Fitting a Nanobody to Shikimate Kinase

A protein surface that mixes charged and nonpolar groups poses a chemical problem: a binder must cover the nonpolar parts while finding partners for any polar groups it takes away from water. The site considered here, on shikimate kinase from Bacteroidota, is such a surface. Its helices and an adjoining loop present phenylalanine, proline and leucine alongside carboxylates, basic side chains and exposed backbone.

The target sequence is: MRIFIIGFMASGKTTIGKKLATKLNLPFIDLDKVIEEQQKTTIRLLIYEFGEERFRQIEKEALEIIIKQNENAVISAGGGTPCFFDNMEKMNASGITIYLEVDIPILVSRLANSKTDRPLIWGKSKSDLTAYAQSLLEKRNPFYNLAKHKISGKNLSADDIISLVGLKPKM

The starting binder is a nanobody (VHH) of 116 residues: QVQLVESGGGLVQPRGSLRLSCAASGFTFSYYIMSWYRQAPGKEREMVSTIAGSGSLTNYSDSVKGRFTISRDNAKNTVYLHMNSLKPEDTAVYYCNAGNSANSPWGQGTQVTVSS

All structures here are modeled, and every effect on binding is a prediction drawn from them, not a measurement. Nanobody residues are numbered sequentially along the chain, without an antibody numbering scheme.

In the starting model, all three binding loops touch the target. CDR1 meets target Glu53 and the loop from Cys83 to Phe85, CDR2 reaches target Asp86, Glu89 and the nonpolar patch of Pro142, Phe143 and Leu146, and CDR3 lies against target Cys83, Phe84 and Lys139. The binder's framework adds a salt bridge from Arg45 to target Glu138. Each variant is made from, and compared with, the best design so far, called the incumbent.

1. The Ser54→Gly variant is predicted to be a weaker binder than the incumbent. Ser54, in the binder's CDR2, hydrogen bonds to target Asp86 through both its backbone and its hydroxyl. The variant cannot be placed on the target with confidence, so its contacts are unknown. Glycine removes the hydroxyl and loosens the backbone, and either change could weaken the hold on the carboxylate.

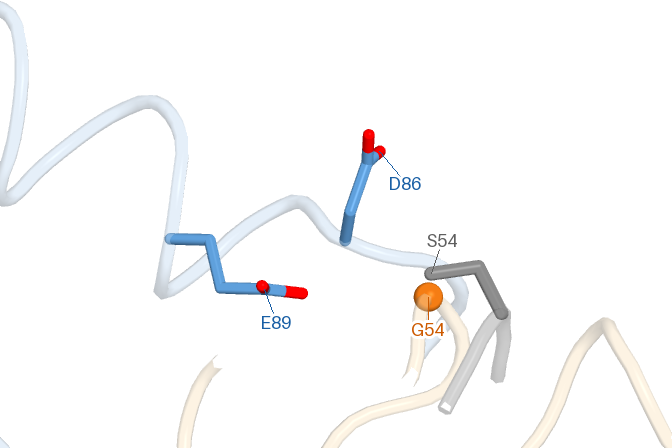
Binder Ser54→Gly near target Asp86 and Glu89, with the old side chain in gray, the new residue in orange and target residues in blue. Each close-up shows one of several predicted models, with close polar atoms joined by dashes; a bond that most other predictions lack is treated as absent in the text.

2. Computationally, the binder carrying Tyr31→Val binds less favorably than the incumbent. In CDR1, Tyr31 rests against target Glu53 and Phe85, and its backbone hydrogen bonds to that of Phe85. No reliable binding geometry emerges with valine. Its short side chain probably cannot cover the surface that the broad aromatic ring does.

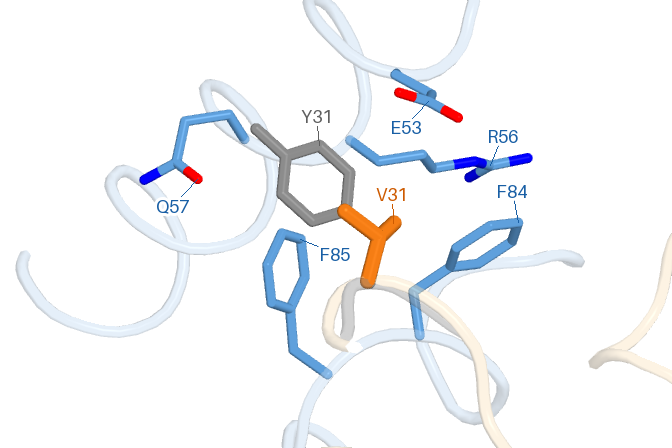
Binder Tyr31→Val with target Glu53, Arg56, Gln57, Phe84 and Phe85.

3. With Ser54→Asn, the predicted affinity for the target falls. Asparagine can donate hydrogen bonds, as serine does to target Asp86, but its amide is larger and lies farther from the backbone. The modeled complex becomes uncertain, which suggests that polarity alone is insufficient here and that the donor must also sit at a suitable distance.

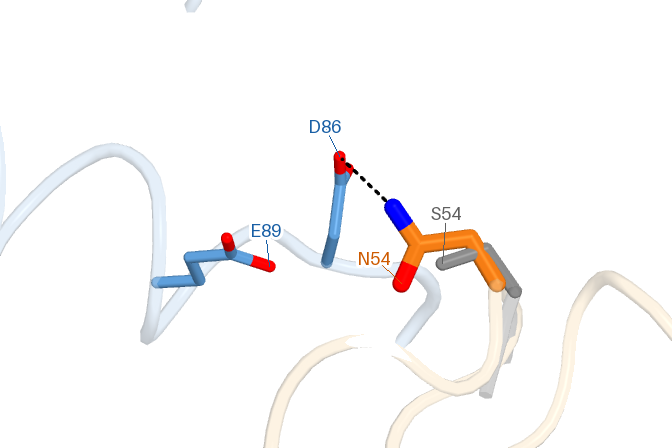
Binder Ser54→Asn beside target Asp86 and Glu89.

4. The binder bearing Tyr31→Leu underperforms the incumbent in prediction. Leucine is longer than valine and might seem better able to reach target Glu53 and Phe85, yet it too yields no dependable pose. The two aliphatic replacements together suggest that this position benefits from something particular to tyrosine, such as its flat ring or its hydroxyl.

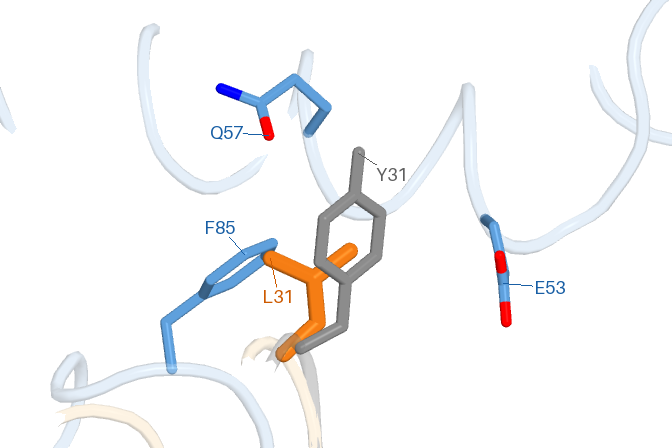
Binder Tyr31→Leu, laid onto the earlier design's pose, with target Glu53, Gln57 and Phe85.

5. Predicted affinity after Leu57→Lys is reduced. Leu57 of CDR2 lies against target Glu89 and Leu146. Lysine could in principle pair with the glutamate, but the model gives no trustworthy arrangement in which to look for that salt bridge. A likely cost is the exchange of a compact nonpolar contact for a flexible, strongly hydrated side chain. A nearby opposite charge does not guarantee a gain.

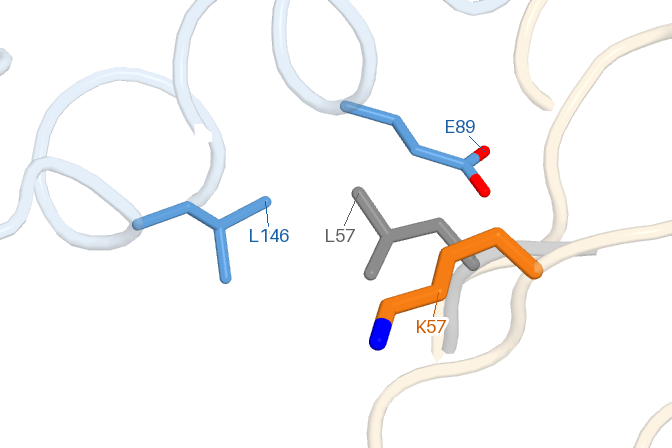
Binder Leu57→Lys with target Glu89 and Leu146.

6. The Ile51→Leu variant is a weaker predicted binder than the incumbent. Ile51 of CDR2 only grazes target Phe143, so direct contacts do not explain why the variant's placement becomes doubtful. Moving the branch point of the side chain may disturb the nanobody's own packing beneath the loop.

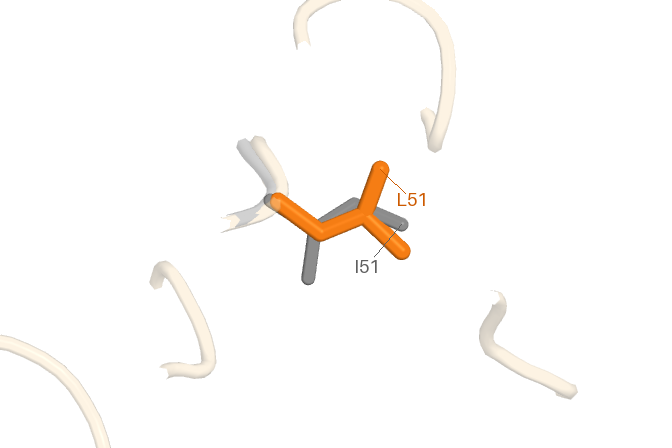
Binder Ile51→Leu, with no target residue close enough to be drawn.

7. In the calculation, the binder carrying Thr28→Ile compares unfavorably with the incumbent. Thr28 of CDR1 hydrogen bonds to target Glu53 through both backbone and side chain, much as binder Ser54 engages target Asp86. Isoleucine keeps the branched shape but has no hydroxyl, and the variant settles into no convincing pose. The carboxylate probably needs a polar partner at this position.

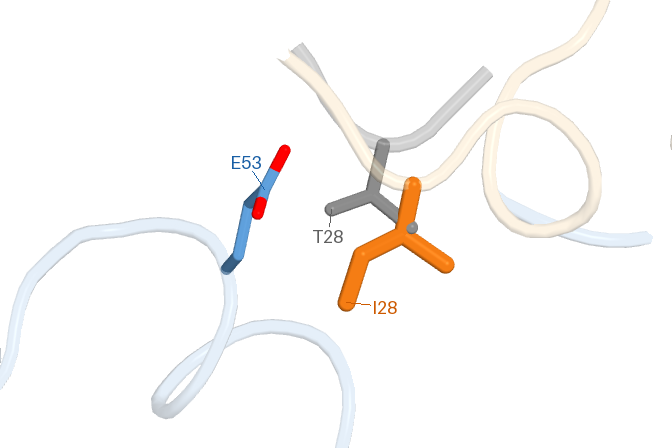
Binder Thr28→Ile beside target Glu53.

8. With Ser54→Arg, the modeled affinity falls. Arginine offers a charge complementary to target Asp86, but no well-defined complex is found in place of the one with serine's hydrogen bonds. Glycine, asparagine and arginine all fare worse than serine, and the simplest inference is that this CDR2 position favors a small hydroxyl held close to the backbone.

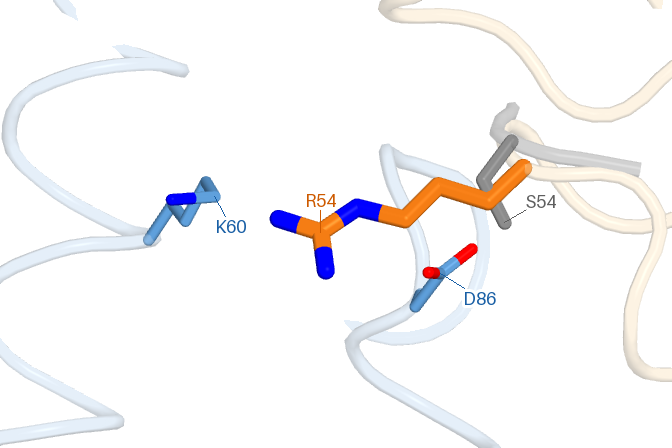
Binder Ser54→Arg with target Lys60 and Asp86.

9. The binder bearing Ser101→Thr is predicted to outperform the incumbent. This CDR3 residue hydrogen bonds through its backbone to target Lys139 both before and after the mutation, so its contacts do not account for the gain. Threonine's extra methyl group restricts backbone motion and may steady the loop. The variant becomes the incumbent, and Thr101 is carried forward.

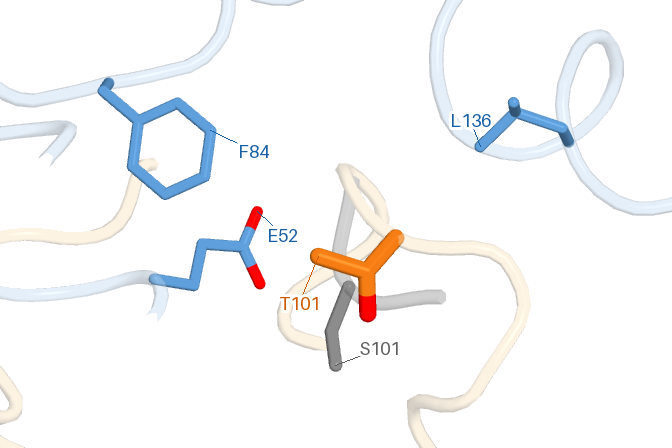
Binder Ser101→Thr with target Glu52, Phe84 and Leu136.

10. Computed affinity after Thr50→Asp is greatly reduced. Thr50 of CDR2 sits against target Pro142 and Phe143, and with aspartate the binder can no longer be positioned reliably. The two side chains are similar in size, so charge is the likely cause. A carboxylate pressed against proline and phenylalanine would give up its water and receive no compensating partner.

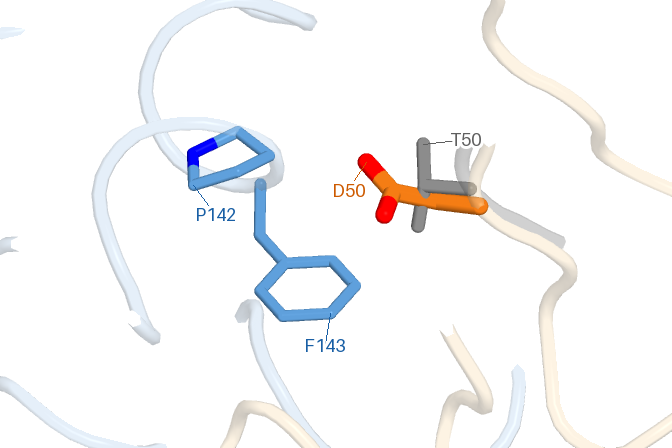
Binder Thr50→Asp with target Pro142 and Phe143.

11. The Tyr31→Val variant, now made in the Thr101 background, is predicted to be a far weaker binder than the incumbent. In this incumbent, binder Tyr31 keeps its contacts with target Glu53 and Phe85 and also hydrogen bonds to target Gln57. Valine again leaves the complex unresolved. The larger penalty may reflect that additional bond, which an aliphatic side chain cannot make, although the comparison is also against a better design.

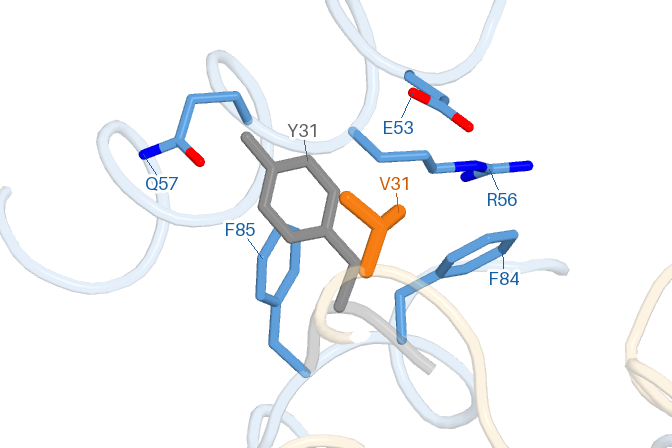
Binder Tyr31→Val with target Glu53, Arg56, Gln57, Phe84 and Phe85 drawn around it.

12. Computationally, the binder carrying Gly99→Asp binds much less favorably than the incumbent. Gly99 of CDR3 makes only glancing contact with target Lys139 and Phe143. Aspartate might be expected to attract the lysine, but no credible pose results. There may be no room for a charged side chain, or the loop may need a backbone conformation that glycine adopts more easily.

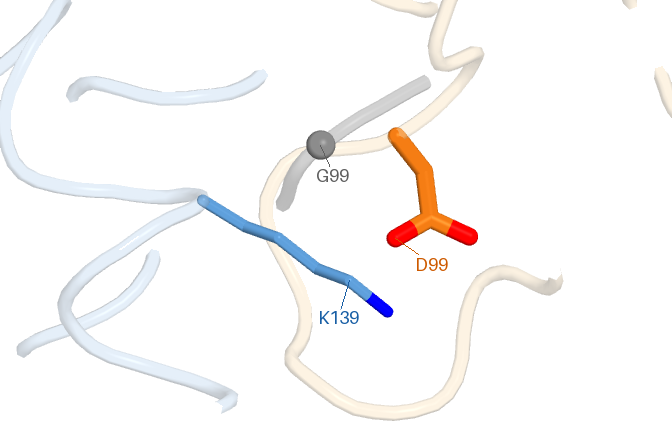
Binder Gly99→Asp, laid onto the earlier design's pose, near target Lys139.

13. With Asn100→Gly, the predicted affinity rises sharply. Asn100 of CDR3 touches target Cys83 and Phe84, hydrogen bonds to the backbone of Cys83, and uses its own backbone to bond to target Arg140. Glycine retains only the bond to Arg140, so no new contact explains the improvement. Perhaps the asparagine crowds the target loop or strains its own, at a cost greater than its interactions repay. Gly100 joins Thr101 in the new incumbent.

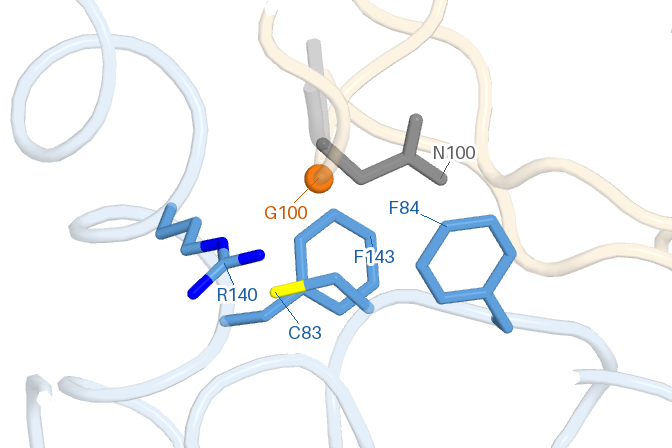
Binder Asn100→Gly with target Cys83, Phe84, Arg140 and Phe143.

14. The binder bearing Ile33→Ala outperforms the incumbent by a wide predicted margin. Ile33 of CDR1 packs against target Cys83 and Phe143. Alanine preserves both contacts and gains a hydrogen bond between its backbone and that of Cys83, while binder Tyr37, in the framework, comes to rest on target Pro142. The smaller side chain apparently lets the two proteins seat more closely. Ala33 is carried forward with Gly100 and Thr101, though whether its benefit depends on them is untested.

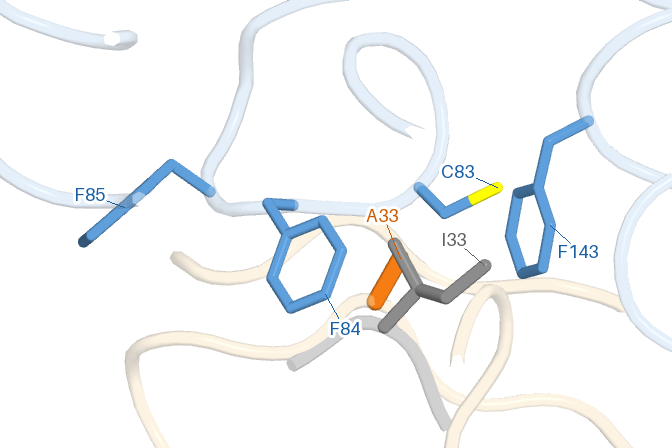
Binder Ile33→Ala with target Cys83, Phe84, Phe85 and Phe143.

15. Expected affinity after Asn59→Val is much reduced. Both residues at this CDR2 position contact target Leu146, for which valine seems the more natural partner. The losses appear elsewhere: binder Ala33 gives up its backbone bond to target Cys83, and binder Tyr37 no longer rests on target Pro142. Valine's branching near the backbone may shift the binder enough to undo that close fit.

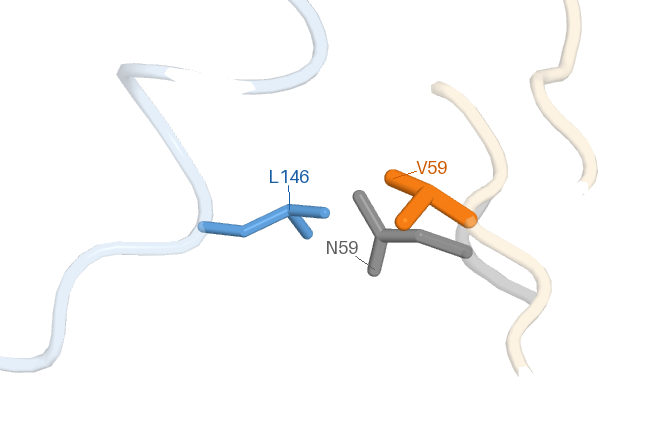
Binder Asn59→Val beside target Leu146.

16. The Ala102→Gln variant is about the same as the incumbent in predicted binding. Ala102 of CDR3 only brushes target Tyr132, Leu136 and Lys139, whereas glutamine reaches far enough to lie against Tyr132. The cost of ordering a flexible polar side chain may cancel the value of that contact. The incumbent keeps alanine.

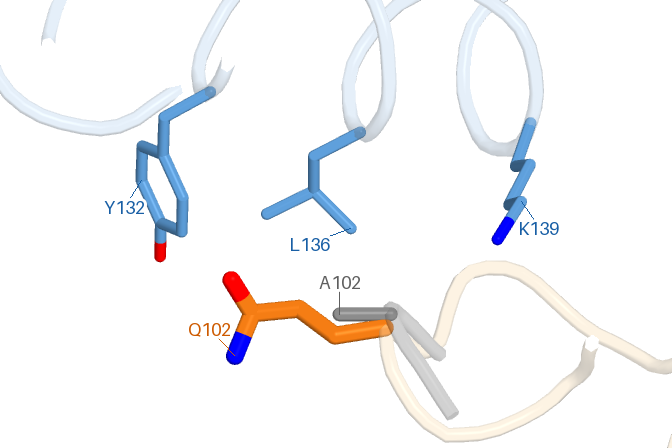
Binder Ala102→Gln with target Tyr132, Leu136 and Lys139.

17. As modeled, the binder carrying Gly53→Gln binds less favorably than the incumbent. The backbone of Gly53, in CDR2, hydrogen bonds to target Asp86 and to the backbone of target Phe85. Glutamine keeps these bonds and adds packing against Phe85, so the contacts do not explain the decline. A side chain may strain a turn that glycine accommodates easily. Glycine is retained.

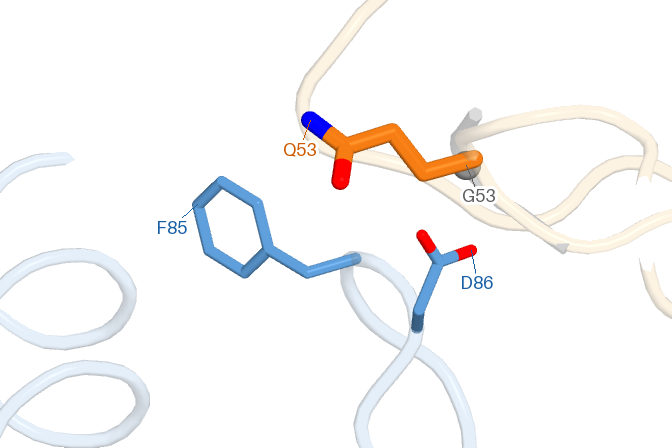
Binder Gly53→Gln with target Phe85 and Asp86.

The best design overall combines Ile33→Ala, Asn100→Gly and Ser101→Thr. It is predicted to bind far better than the starting nanobody, and its interface is modeled with confidence.

Its sequence is: QVQLVESGGGLVQPRGSLRLSCAASGFTFSYYAMSWYRQAPGKEREMVSTIAGSGSLTNYSDSVKGRFTISRDNAKNTVYLHMNSLKPEDTAVYYCNAGGTANSPWGQGTQVTVSS

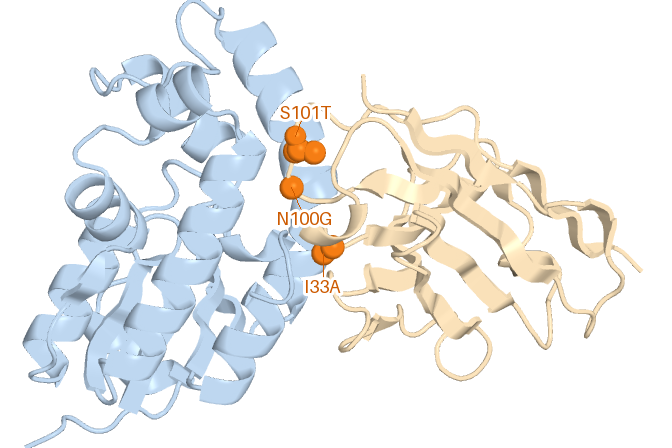
The whole final complex, with the target in pale blue, the binder in pale orange and the side chains that differ from the start as orange spheres.

Against this target, the predictions favor small hydroxyl side chains opposite two carboxylates: binder Thr28 at target Glu53, and binder Ser54 at target Asp86. They favor tyrosine at binder position 31, where it spans target Glu53, Gln57 and Phe85, and uncharged residues at binder positions 50 and 57, on and beside the nonpolar patch. Binder Tyr32 and Ser56 add bonds to target Glu53 and Glu89, respectively, and framework residues Tyr37, Arg45, Met47 and Trp106 line the target helix bearing Glu138, Lys139 and Pro142, although no variant tests these positions.

The largest predicted gains come from removing bulk opposite target Cys83. Alanine at binder position 33 and glycine at 100 both hydrogen bond to the target through their backbones, and threonine is preferred to serine at 101. The predictions disfavor aliphatic replacements for binder Thr28 or Tyr31, added charge of the kinds tried at 50, 54, 57 and 99, and a long side chain in place of Gly53. Even changes that roughly preserve size, Ile51→Leu and Asn59→Val, carry a predicted cost. What the models reward at this site is a close approach of backbone to backbone, supported by well-placed hydroxyls, more than additional side-chain contact.